# Mutating an antibody Fv against a Corallococcus DUF4437 protein

The target is a DUF4437 domain-containing protein from Corallococcus, and its binding site consists almost entirely of loops.

Target sequence: MKTLSKFAAALVVVSAFGLATAKGKTEAAAFQQTAYDKLTWTEMMPGGPSVHVLWGDMKKGPYALLMKFPAGFDSGPHTHSADYHGVLVKGRMTNTSDGAAPAGAVEAGSTWDQPGKMVHRNQCAPESECVMLIAQDKPFDFAPAKAK

Starting Fv: VH: QVQLVESGGGVVRPGRSLRLSCAASGFTFSSHNMNWVRQAPGKGLEWVAYISLSGYRKYYRDSVKGRFTISRDDSKNTLYLQMNSLRTEDTAVYYCARFEYYSLPPGFFFPIMDVWGLGTTVTVSS VL: DIVMTQSPLSLSVTPGEPASISCRSSQSLLNIFDYIILDWYLQKPGHSPQLLIYLASNRFSGVPDRFSGSGSGTEYTLKISRVEAEDVGVYYCMQLLKFPFTFGQGTKLEIK

Computed backbone of the complex, before any changes:
């Protein structure tokens, strides 16, 4: 059966709306600083990733956010419509993509550029949660990929 | 065609163990999160347990936590539920159910339980 | 835990007449994208459950258009515009927003 896997899209910043009360003004933002342990996280799905939006709107793009995977989380093979850029902030991850040579796990500080429409998979090591910065010009989406 | 078939049910006394199996066919089992759902005689549906596609993330309802273990063997396309320290209140038909992910434009993605097995009956009585 | 409460628990309907089943959640079922993570299932006598409606209002493949779902806030409704004999069974609402996943108590629909 060929059910294109249905897809939970996008995160709303829980309150990019609330935090972006000055949102439509486009004035220079006031300085704000938040300690890591004071960040608020919004779940994308039960037992799955959660996000903290830094700026923008992930339903529309452009945006940047922190994404947190629970320890041992595995995205499975999937695609996005557009390119995104990632930086690992915390934990150990394995990122694989069709057409690229296999690579081992990467540590915090590592970066990657993920082409849109290319099947890839993100796996957080079971020892700790993983946190990454994601930046993307276009709206967030996610489509599970079929086995070849 | 996509199919889930449970087995391993039976009649046991309280305190004993059973292992349920759910054989999957017609789809790539290793790409799906899976669930167990049960239904006591004459009662409603009750979610029991979930396992992620990698097998690392497992969740249970409180009443079975510590007694039941969900697991999977992707090489055999089989989901399991190990039920220890069974109680009379665990008497039910047990269904396995597949999570499929469904998207709506412009790309929202969410899980649904689109395929259910026929169920296997567990009876716990003295 | 998110508690799901259905009403009525039992419903007798004359064939061809409408039916309405309510479901209330103890908290909002909106996800981060403002979709309502609520499904409706039908369990026909002697069968396993089958999905009818997902995300509160979307008919699953093969479900007749006499079935419709709606809702907002914490109140959700399944409607059958003209009940047929094949619609007999127990209807469940279910939330999939947070673990543990929870069902309503079920609504048994019978033909008068």
């Amino acid at each position: 059966m060929k059910t294109l896997s249905k897809f939970a899209a996008a995160l709303v910043v829980v309150s990019a709306f609330g935090l972006a009360t000055a949102k439509g003004k486009t004035e220079a933002a006031a300085f704000q600083q938040t300690a890591y342990d004071k960040l608020t996280w919004t779940e994308m799905m039960p037992g799955g990733p959660s996000v903290h939006v830094l700026w923008g709107d992930m339903k529309k793009g452009p945006y940047a956010l922190l994404m947190k995977f629970p320890a041992g989380f595995d995205s499975g093979p999937h695609t996005h419509s557009a390119d995104y850029h990632g930086v690992l902030v915390k934990g150990r991850m394995t990122n694989t993509s069709d057409g690229a040579a296999p690579a081992g796990a990467v540590e915090a500080g590592s970066t990657w550029d993920q082409p849109g429409k290319m099947v890839h998979r993100n796996q957080c090591a079971p020892e700790s949660e993983c946190v990454m910065l994601i930046a993307q010009d276009k709206p967030f989406d996610f489509a599970p990929a079929k086995a070849k | 065609q996509v199919q889930l078939v449970e087995s391993g049910g039976g009649v046991v006394r309280p305190g004993r163990s059973l292992r349920l199996s759910c054989a999957a066919s017609g789809f790539t089992f290793s790409s799906h999160n899976m669930n167990w759902v049960r239904q006591a005689p004459g009662k409603g549906l009750e979610w029991v347990a979930y396992i992620s596609l990698s097998g690392y993330r497992k969740y249970y309802r409180d009443s079975v936590k510590g007694r039941f273990t969900i697991s999977r063997d992707d090489s055999k396309n089989t989901l399991y539920l190990q039920m220890n320290s069974l109680r009379t209140e665990d008497t039910a038909v047990y269904y396995c159910a597949r999570f499929e992910y469904y998207s709506l434009p412009p790309g929202f993605f969410f899980p649904i339980m689109d395929v259910w097995g026929l169920g296997t009956t567990v009876t716990v009585s003295s | 835990d998110i508690v799901m409460t259905q009403s009525p628990l039992s419903l007798s309907v004359t064939p061809g007449e409408p039916a309405s089943i309510s479901c209330r959640s103890s908290q909002s079922l909106l996800n981060i994208f403002d979709y309502i993570i609520l499904d409706w299932y039908l369990q026909k006598p002697g069968h396993s459950p089958q999905l009818l409606i997902y995300l509160a209002s979307n008919r699953f493949s093969g479900v007749p258009d006499r079935f419709s779902g709606s809702g907002s806030g914490t109140e959700y409704t399944l409607k059958i515009s003209r009940v047929e004999a094949e619609d007999v069974g127990v209807y469940y609402c279910m939330q999939l927003l947070k673990f543990p996943f929870t069902f309503g108590q079920g609504t048994k629909l019978e033909i008068k």

The site draws mainly on target segments T42–G47, M58–K59, P70–G76 and F140–P144. Binder residues are marked HC (heavy chain) or LC (light chain), and unmarked residues belong to the target. Numbering is sequential along each chain and follows no antibody scheme. All structures and outcomes here are computed predictions, unverified by experiment.

Each trial mutates the best design so far, called the parent, and is compared with it.

## Trial 1: LC F33V

Set against the parent, the LC F33V variant is predicted to bind more weakly. In CDR-L1, LC F33 rests against target K59, whose long aliphatic stem offers a surface for an aromatic ring. With valine, the Fv cannot be placed reliably on the target. The short, branched side chain may lack the necessary reach, and the parent is kept.

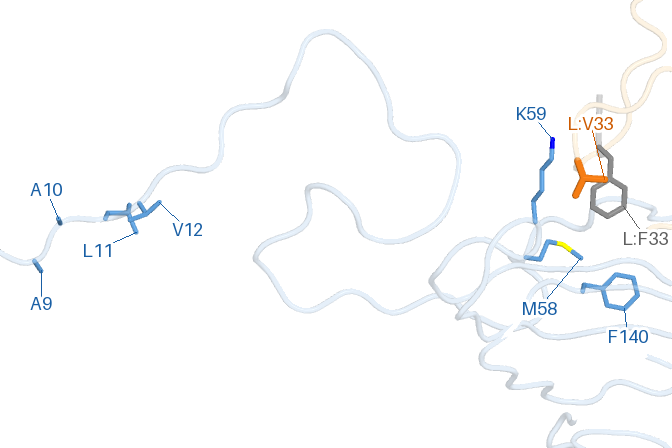
LC F33V near target M58, K59 and F140, with the old side chain gray, the new one orange and target residues blue. Each close-up shows one of several predicted models, with close polar atoms joined by dashes; the text counts only contacts that most of the models share.

## Trial 2: LC F33V and LC L96I

In the LC F33V, LC L96I variant, predicted binding is far weaker than in the parent. LC L96, in CDR-L3, only grazes target P46, and the double mutant again has no dependable binding geometry. Isoleucine evidently fails to rescue the valine, and branching nearer the backbone may disturb the loop further. Both mutations are dropped.

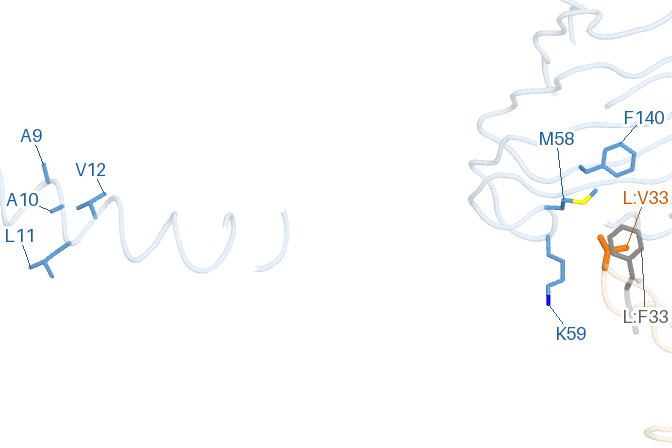
LC F33V, shown with target A9–V12, M58, K59 and F140.

## Trial 3: HC E100H and HC F108I

Evaluated with HC E100H and HC F108I, the binder is predicted to bind about as strongly as the parent. Neither CDR-H3 position holds a steady target contact beforehand. Afterward the histidine still has none, the isoleucine brushes target F142, and the Fv shifts. There appears to be little contact to lose and little gained, so the parent stays.

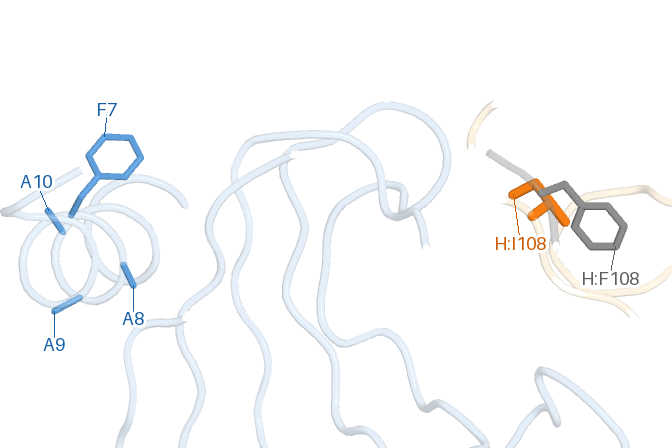
HC F108I, shown with target F7–A10.

## Trial 4: LC F33Y

LC F33Y is likely a setback. Tyrosine preserves the ring that lies against target K59 and adds only a hydroxyl, yet the arrangement of the complex becomes uncertain. A ring alone therefore seems insufficient, perhaps because the hydroxyl is crowded or lacks a hydrogen-bond partner. Phenylalanine is retained.

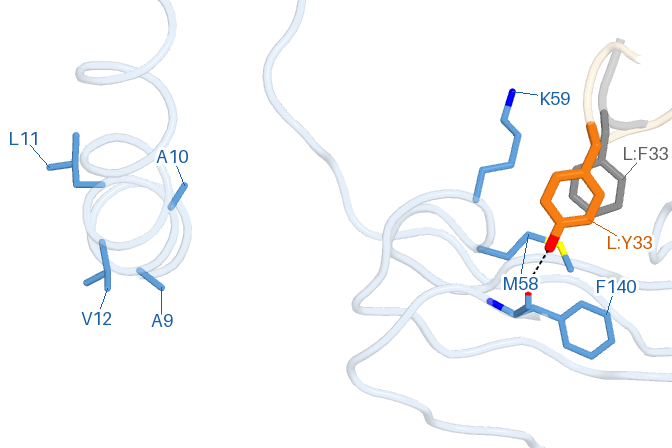
LC F33Y, shown with target M58, K59 and F140.

## Trial 5: LC F33Y and LC K98V

When LC F33Y and LC K98V are modeled together, the complex is greatly destabilized. LC K98, in CDR-L3, has only a glancing contact with target P46. Valine removes a charge and may strain the loop, but with no trustworthy placement of the variant, contacts cannot explain the larger loss. Neither mutation is kept.

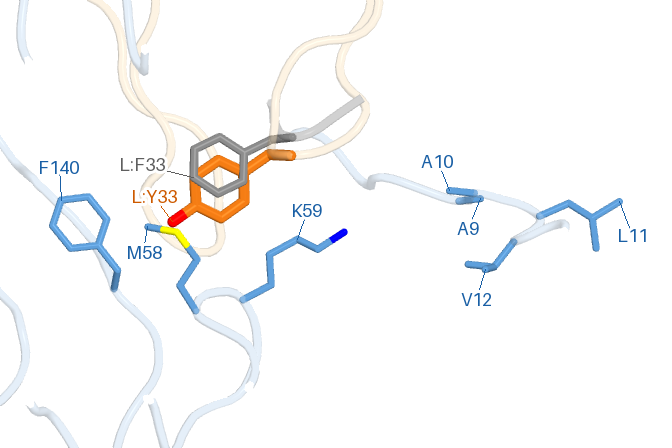
LC F33Y, shown with target A9–V12, M58, K59 and F140.

## Trial 6: HC E100Y and HC F109N

With HC E100Y and HC F109N, the binder is expected to bind about as tightly as the parent. HC F109, in CDR-H3, lies against target M45, F142 and P144. The Fv shifts and asparagine retains only F142, while HC Y100 finds no steady partner. The contacts do not explain why losing this hydrophobic packing costs so little. The parent stands.

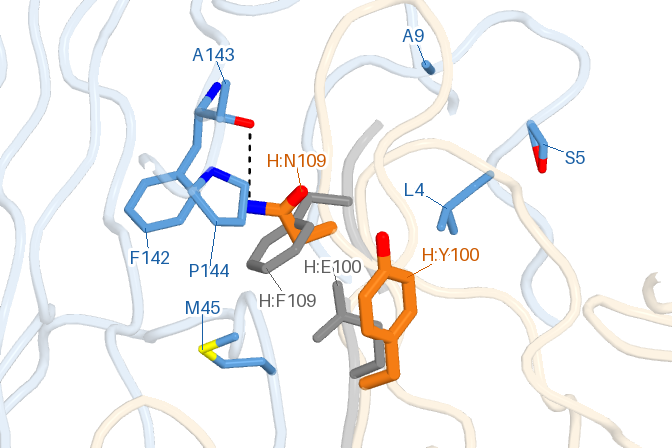
HC F109N and HC E100Y, shown with target M45 and F142–P144.

## Trial 7: HC F109V

The HC F109V variant and the parent are predicted to bind about equally. Valine gives up target M45 but still meets F142 and P144 as the Fv repositions. This single mutation suggests that the position does not need an aromatic ring, though it offers no reason to replace the parent.

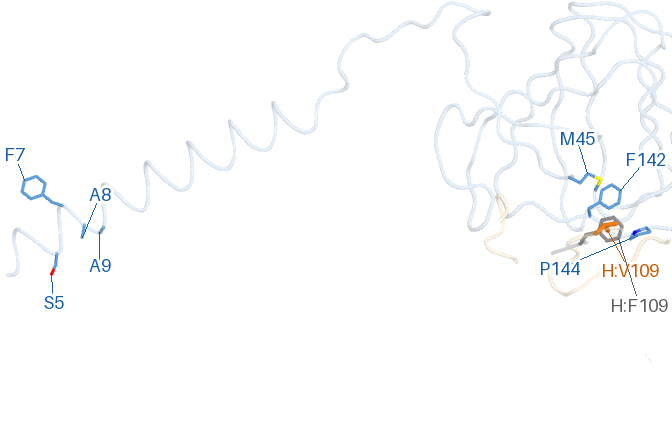
HC F109V, shown with target M45, F142 and P144.

## Trial 8: HC L53N and HC G107K

In the HC L53N, HC G107K variant, predicted binding is stronger than in the parent. In CDR-H2, HC L53 presses a nonpolar side chain against acidic target D74. Asparagine instead hydrogen-bonds to the D74 backbone, plausibly a better match for this polar spot. In CDR-H3, HC K107 only skims D141 and F142, as the glycine did.

The Fv also shifts, and neither mutation is tested alone, so the gain belongs to the pair. This variant becomes the parent.

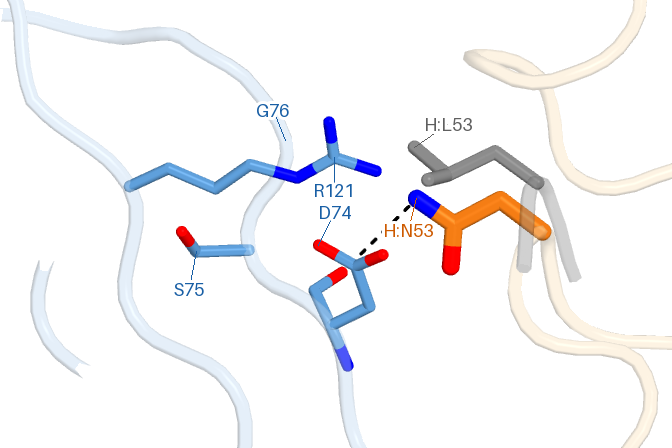
HC L53N, shown with target D74, S75, G76 and R121.

## Trial 9: HC F108G and HC F109G

Evaluated with HC F108G and HC F109G, the binder has about the same predicted affinity as the parent. HC F109 loses its packing against target F140 and F142, while HC position 108 makes only light contact before and after. Meanwhile HC S103 gains a hydrogen bond to the F142 backbone. A more flexible CDR-H3 may be trading packing for hydrogen bonding. The glycines are not carried forward.

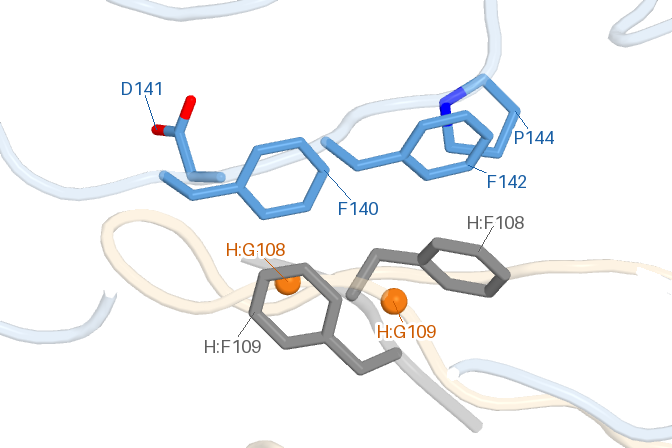
HC F108G and HC F109G, shown with target F140–F142 and P144.

## Trial 10: HC Y56H and LC I32E

The combination of HC Y56H and LC I32E is likely a major setback. In the parent, HC Y56 in CDR-H2 covers target G72 and P126, and LC I32 in CDR-L1 sits against T42 and M44. The variant settles into no reliable complex. A carboxylate beside methionine is plausibly costly to bury, but its effect cannot be separated from that of the histidine. Both are discarded.

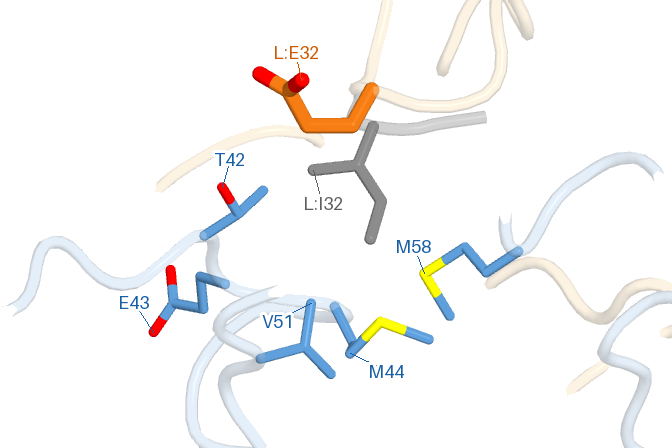
LC I32E, shown with target T42–M44, V51 and M58.

## Trial 11: LC F33D and LC L97G

When LC F33D and LC L97G are modeled, the complex is severely destabilized. In this parent, LC F33 nestles among target M44, M58, K59 and F140, while LC L97 in CDR-L3 lightly touches E43 and P46. The variant's placement is uncertain. Aspartate could in principle pair with K59, but the largely hydrophobic surroundings probably disfavor it, and glycine may loosen CDR-L3. The parent is unchanged.

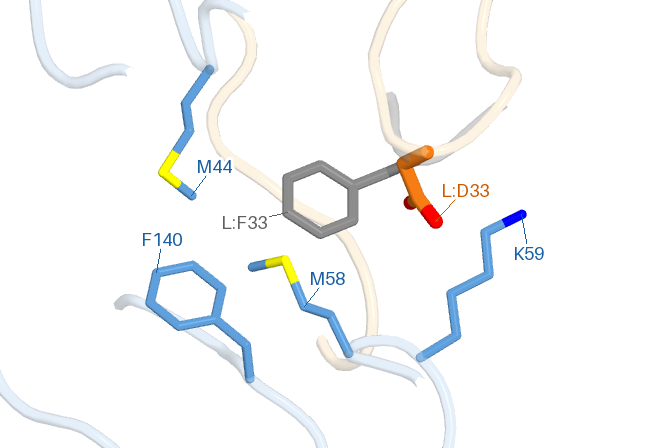
LC F33D, shown with target M44, M58, K59 and F140.

## Trial 12: HC Y59F and HC F109P

With HC Y59F and HC F109P, the binder is expected to bind more tightly. HC position 59, in CDR-H2, sheds its hydroxyl and stays against target G47. HC P109 keeps the contact with F142 and exchanges F140 for M45. Proline offers a compact nonpolar surface and may stiffen CDR-H3 in a useful shape, although either mutation could supply the gain. Both enter the new parent.

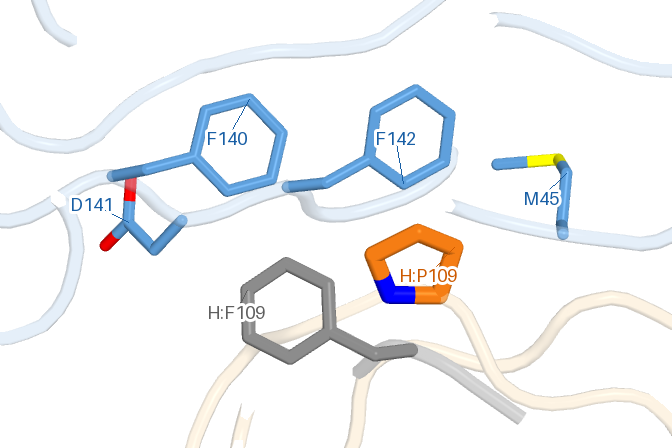
HC F109P, shown with target M45 and F140–F142.

## Trial 13: HC Y56S

Compared with the parent, the HC Y56S variant is predicted to bind about the same. Serine loses the tyrosine's contact with target P126, but stays against G72 and hydrogen-bonds to its backbone. Elsewhere HC K107 forms a backbone hydrogen bond with F142, HC F108 reaches K59 and F140, and LC F33 leaves K59. These changes appear to cancel, and tyrosine stays.

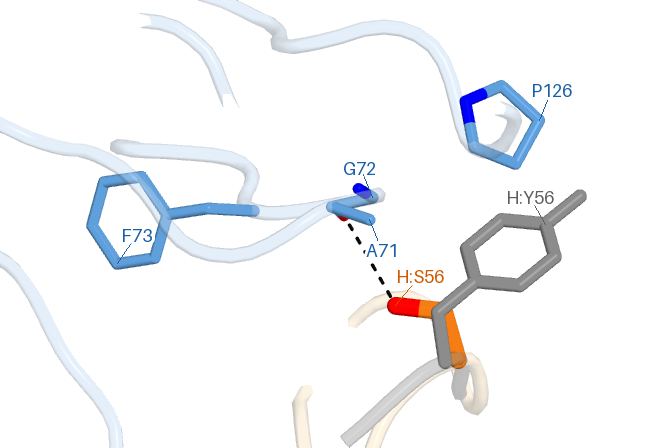
HC Y56S, shown with target A71–F73 and P126.

## Trial 14: HC S103L

In the HC S103L variant, predicted binding is weaker than in the parent. HC S103, in CDR-H3, hydrogen-bonds to the target F142 backbone and touches A143. Leucine contacts A143 and P144 but has no hydroxyl to make that bond. HC F108 and HC P109 gain packing, and HC K107 gains a backbone bond to F142, yet these apparently cannot replace the small polar side chain. Serine is retained.

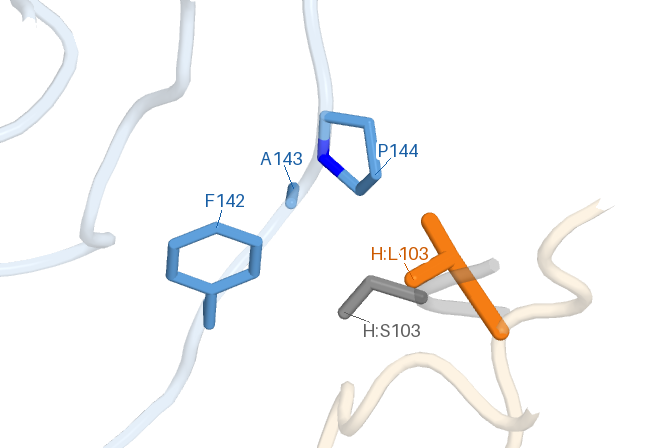
HC S103L, shown with target F142, A143 and P144.

## Trial 15: HC N53Y and HC E100Y

Evaluated with HC N53Y and HC E100Y, the binder is predicted to bind more weakly than the parent. HC Y53 keeps the bond to the target D74 backbone, adds hydrogen bonds to the D74 side chain and G76 backbone, and leans on D74. However, neighboring HC S54 loses its bond to the G72 backbone, suggesting that the bulky ring displaces CDR-H2. HC Y100 has no steady contact but could act indirectly. The parent is kept.

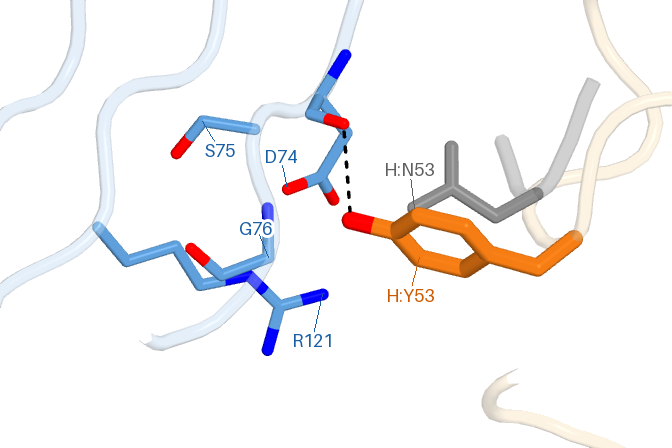
HC N53Y, shown with target D74, S75, G76 and R121.

## Trial 16: HC E100V and HC P109L

Pairing HC E100V with HC P109L is likely a step backward. Leucine keeps target M45 and F142 and adds P144, HC K107 gains the backbone bond to F142, and HC position 100 still lacks a steady partner. The contacts do not account for the loss, which may reflect a change in loop shape or rigidity from either mutation. Neither is adopted.

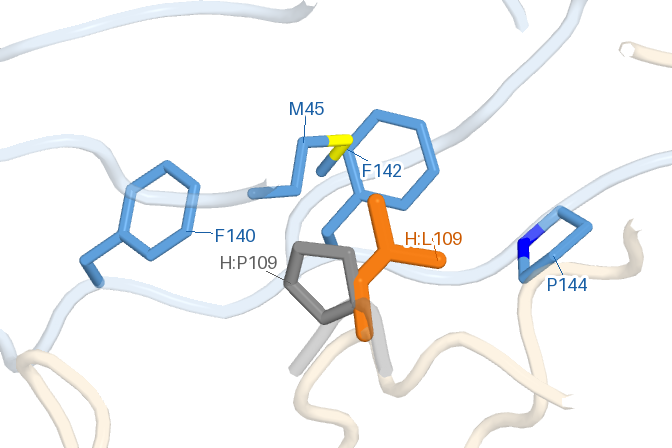
HC P109L, shown with target M45, F140, F142 and P144.

## Trial 17: HC R57I

When HC R57I is modeled, the complex is greatly stabilized. In CDR-H2, HC R57 lies against target P70, whereas isoleucine engages both P70 and F73. A compact hydrophobic side chain probably suits these nonpolar rings better than a flexible, charged one.

Elsewhere HC F59 leaves G47 and LC F33 leaves K59, while HC K107 bonds to the F142 backbone and HC F108 meets F140. The same gains accompany the unfavorable HC S103L, so the local fit of isoleucine is the likelier explanation. The mutation is kept.

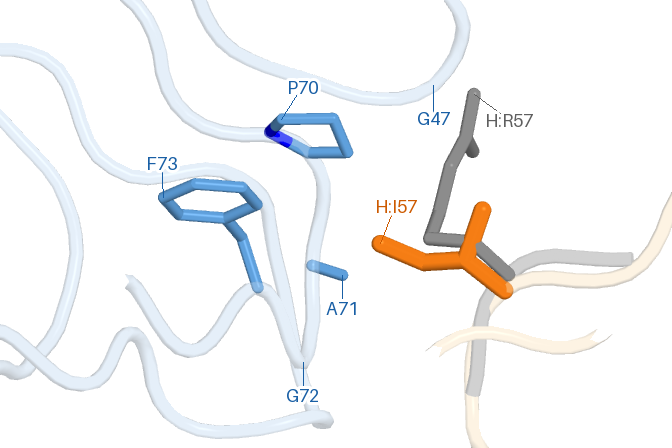
HC R57I, shown with target G47 and P70–F73.

## The final design and what the target favors

The best design carries HC L53N, HC R57I, HC Y59F, HC G107K and HC F109P, with the light chain unchanged. Its interface is modeled with confidence, and it is predicted to bind far more tightly than the starting Fv.

Final Fv: VH: QVQLVESGGGVVRPGRSLRLSCAASGFTFSSHNMNWVRQAPGKGLEWVAYISNSGYIKFYRDSVKGRFTISRDDSKNTLYLQMNSLRTEDTAVYYCARFEYYSLPPKFPFPIMDVWGLGTTVTVSS VL: DIVMTQSPLSLSVTPGEPASISCRSSQSLLNIFDYIILDWYLQKPGHSPQLLIYLASNRFSGVPDRFSGSGSGTEYTLKISRVEAEDVGVYYCMQLLKFPFTFGQGTKLEIK

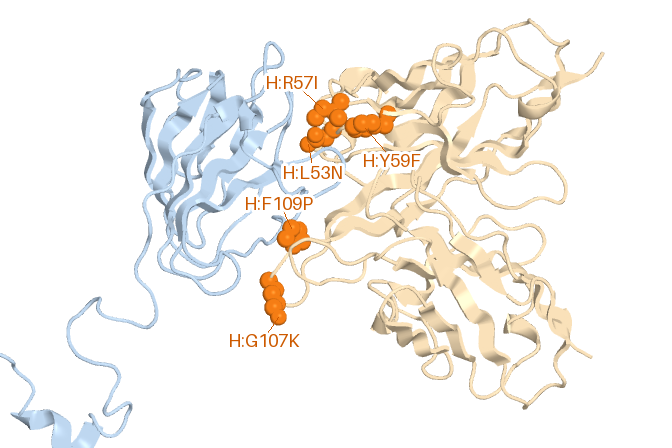
The final complex, with the target pale blue, the binder pale orange and side chains that differ from the start as orange spheres.

The predictions favor nonpolar side chains on the target's hydrophobic patches. The clearest cases are isoleucine at HC 57, against P70 and F73, and phenylalanine at LC 33, against M44, M58 and F140. LC I32 also covers M44, while HC Y101, HC P109 and HC P111 gather around M45. LC F99 and LC F101 contact P46, and LC D34 forms a salt bridge with K59, although these positions are never varied.

Where the target's loops expose backbone, the predictions favor small polar residues: HC N53 at D74, HC S54 at G72 and HC S103 at F142. HC 56 accepts either tyrosine or serine. HC 108 and HC 109 tolerate smaller residues, with proline at HC 109 favored in combination with HC F59.

The changes to avoid are replacing LC F33, even with tyrosine, and exchanging HC S103 for a larger nonpolar residue. Paired mutations also caution against a charge at LC 32 and a bulky ring at HC 53. Throughout, a side chain that matches its surroundings is a better guide to predicted affinity than added contact alone.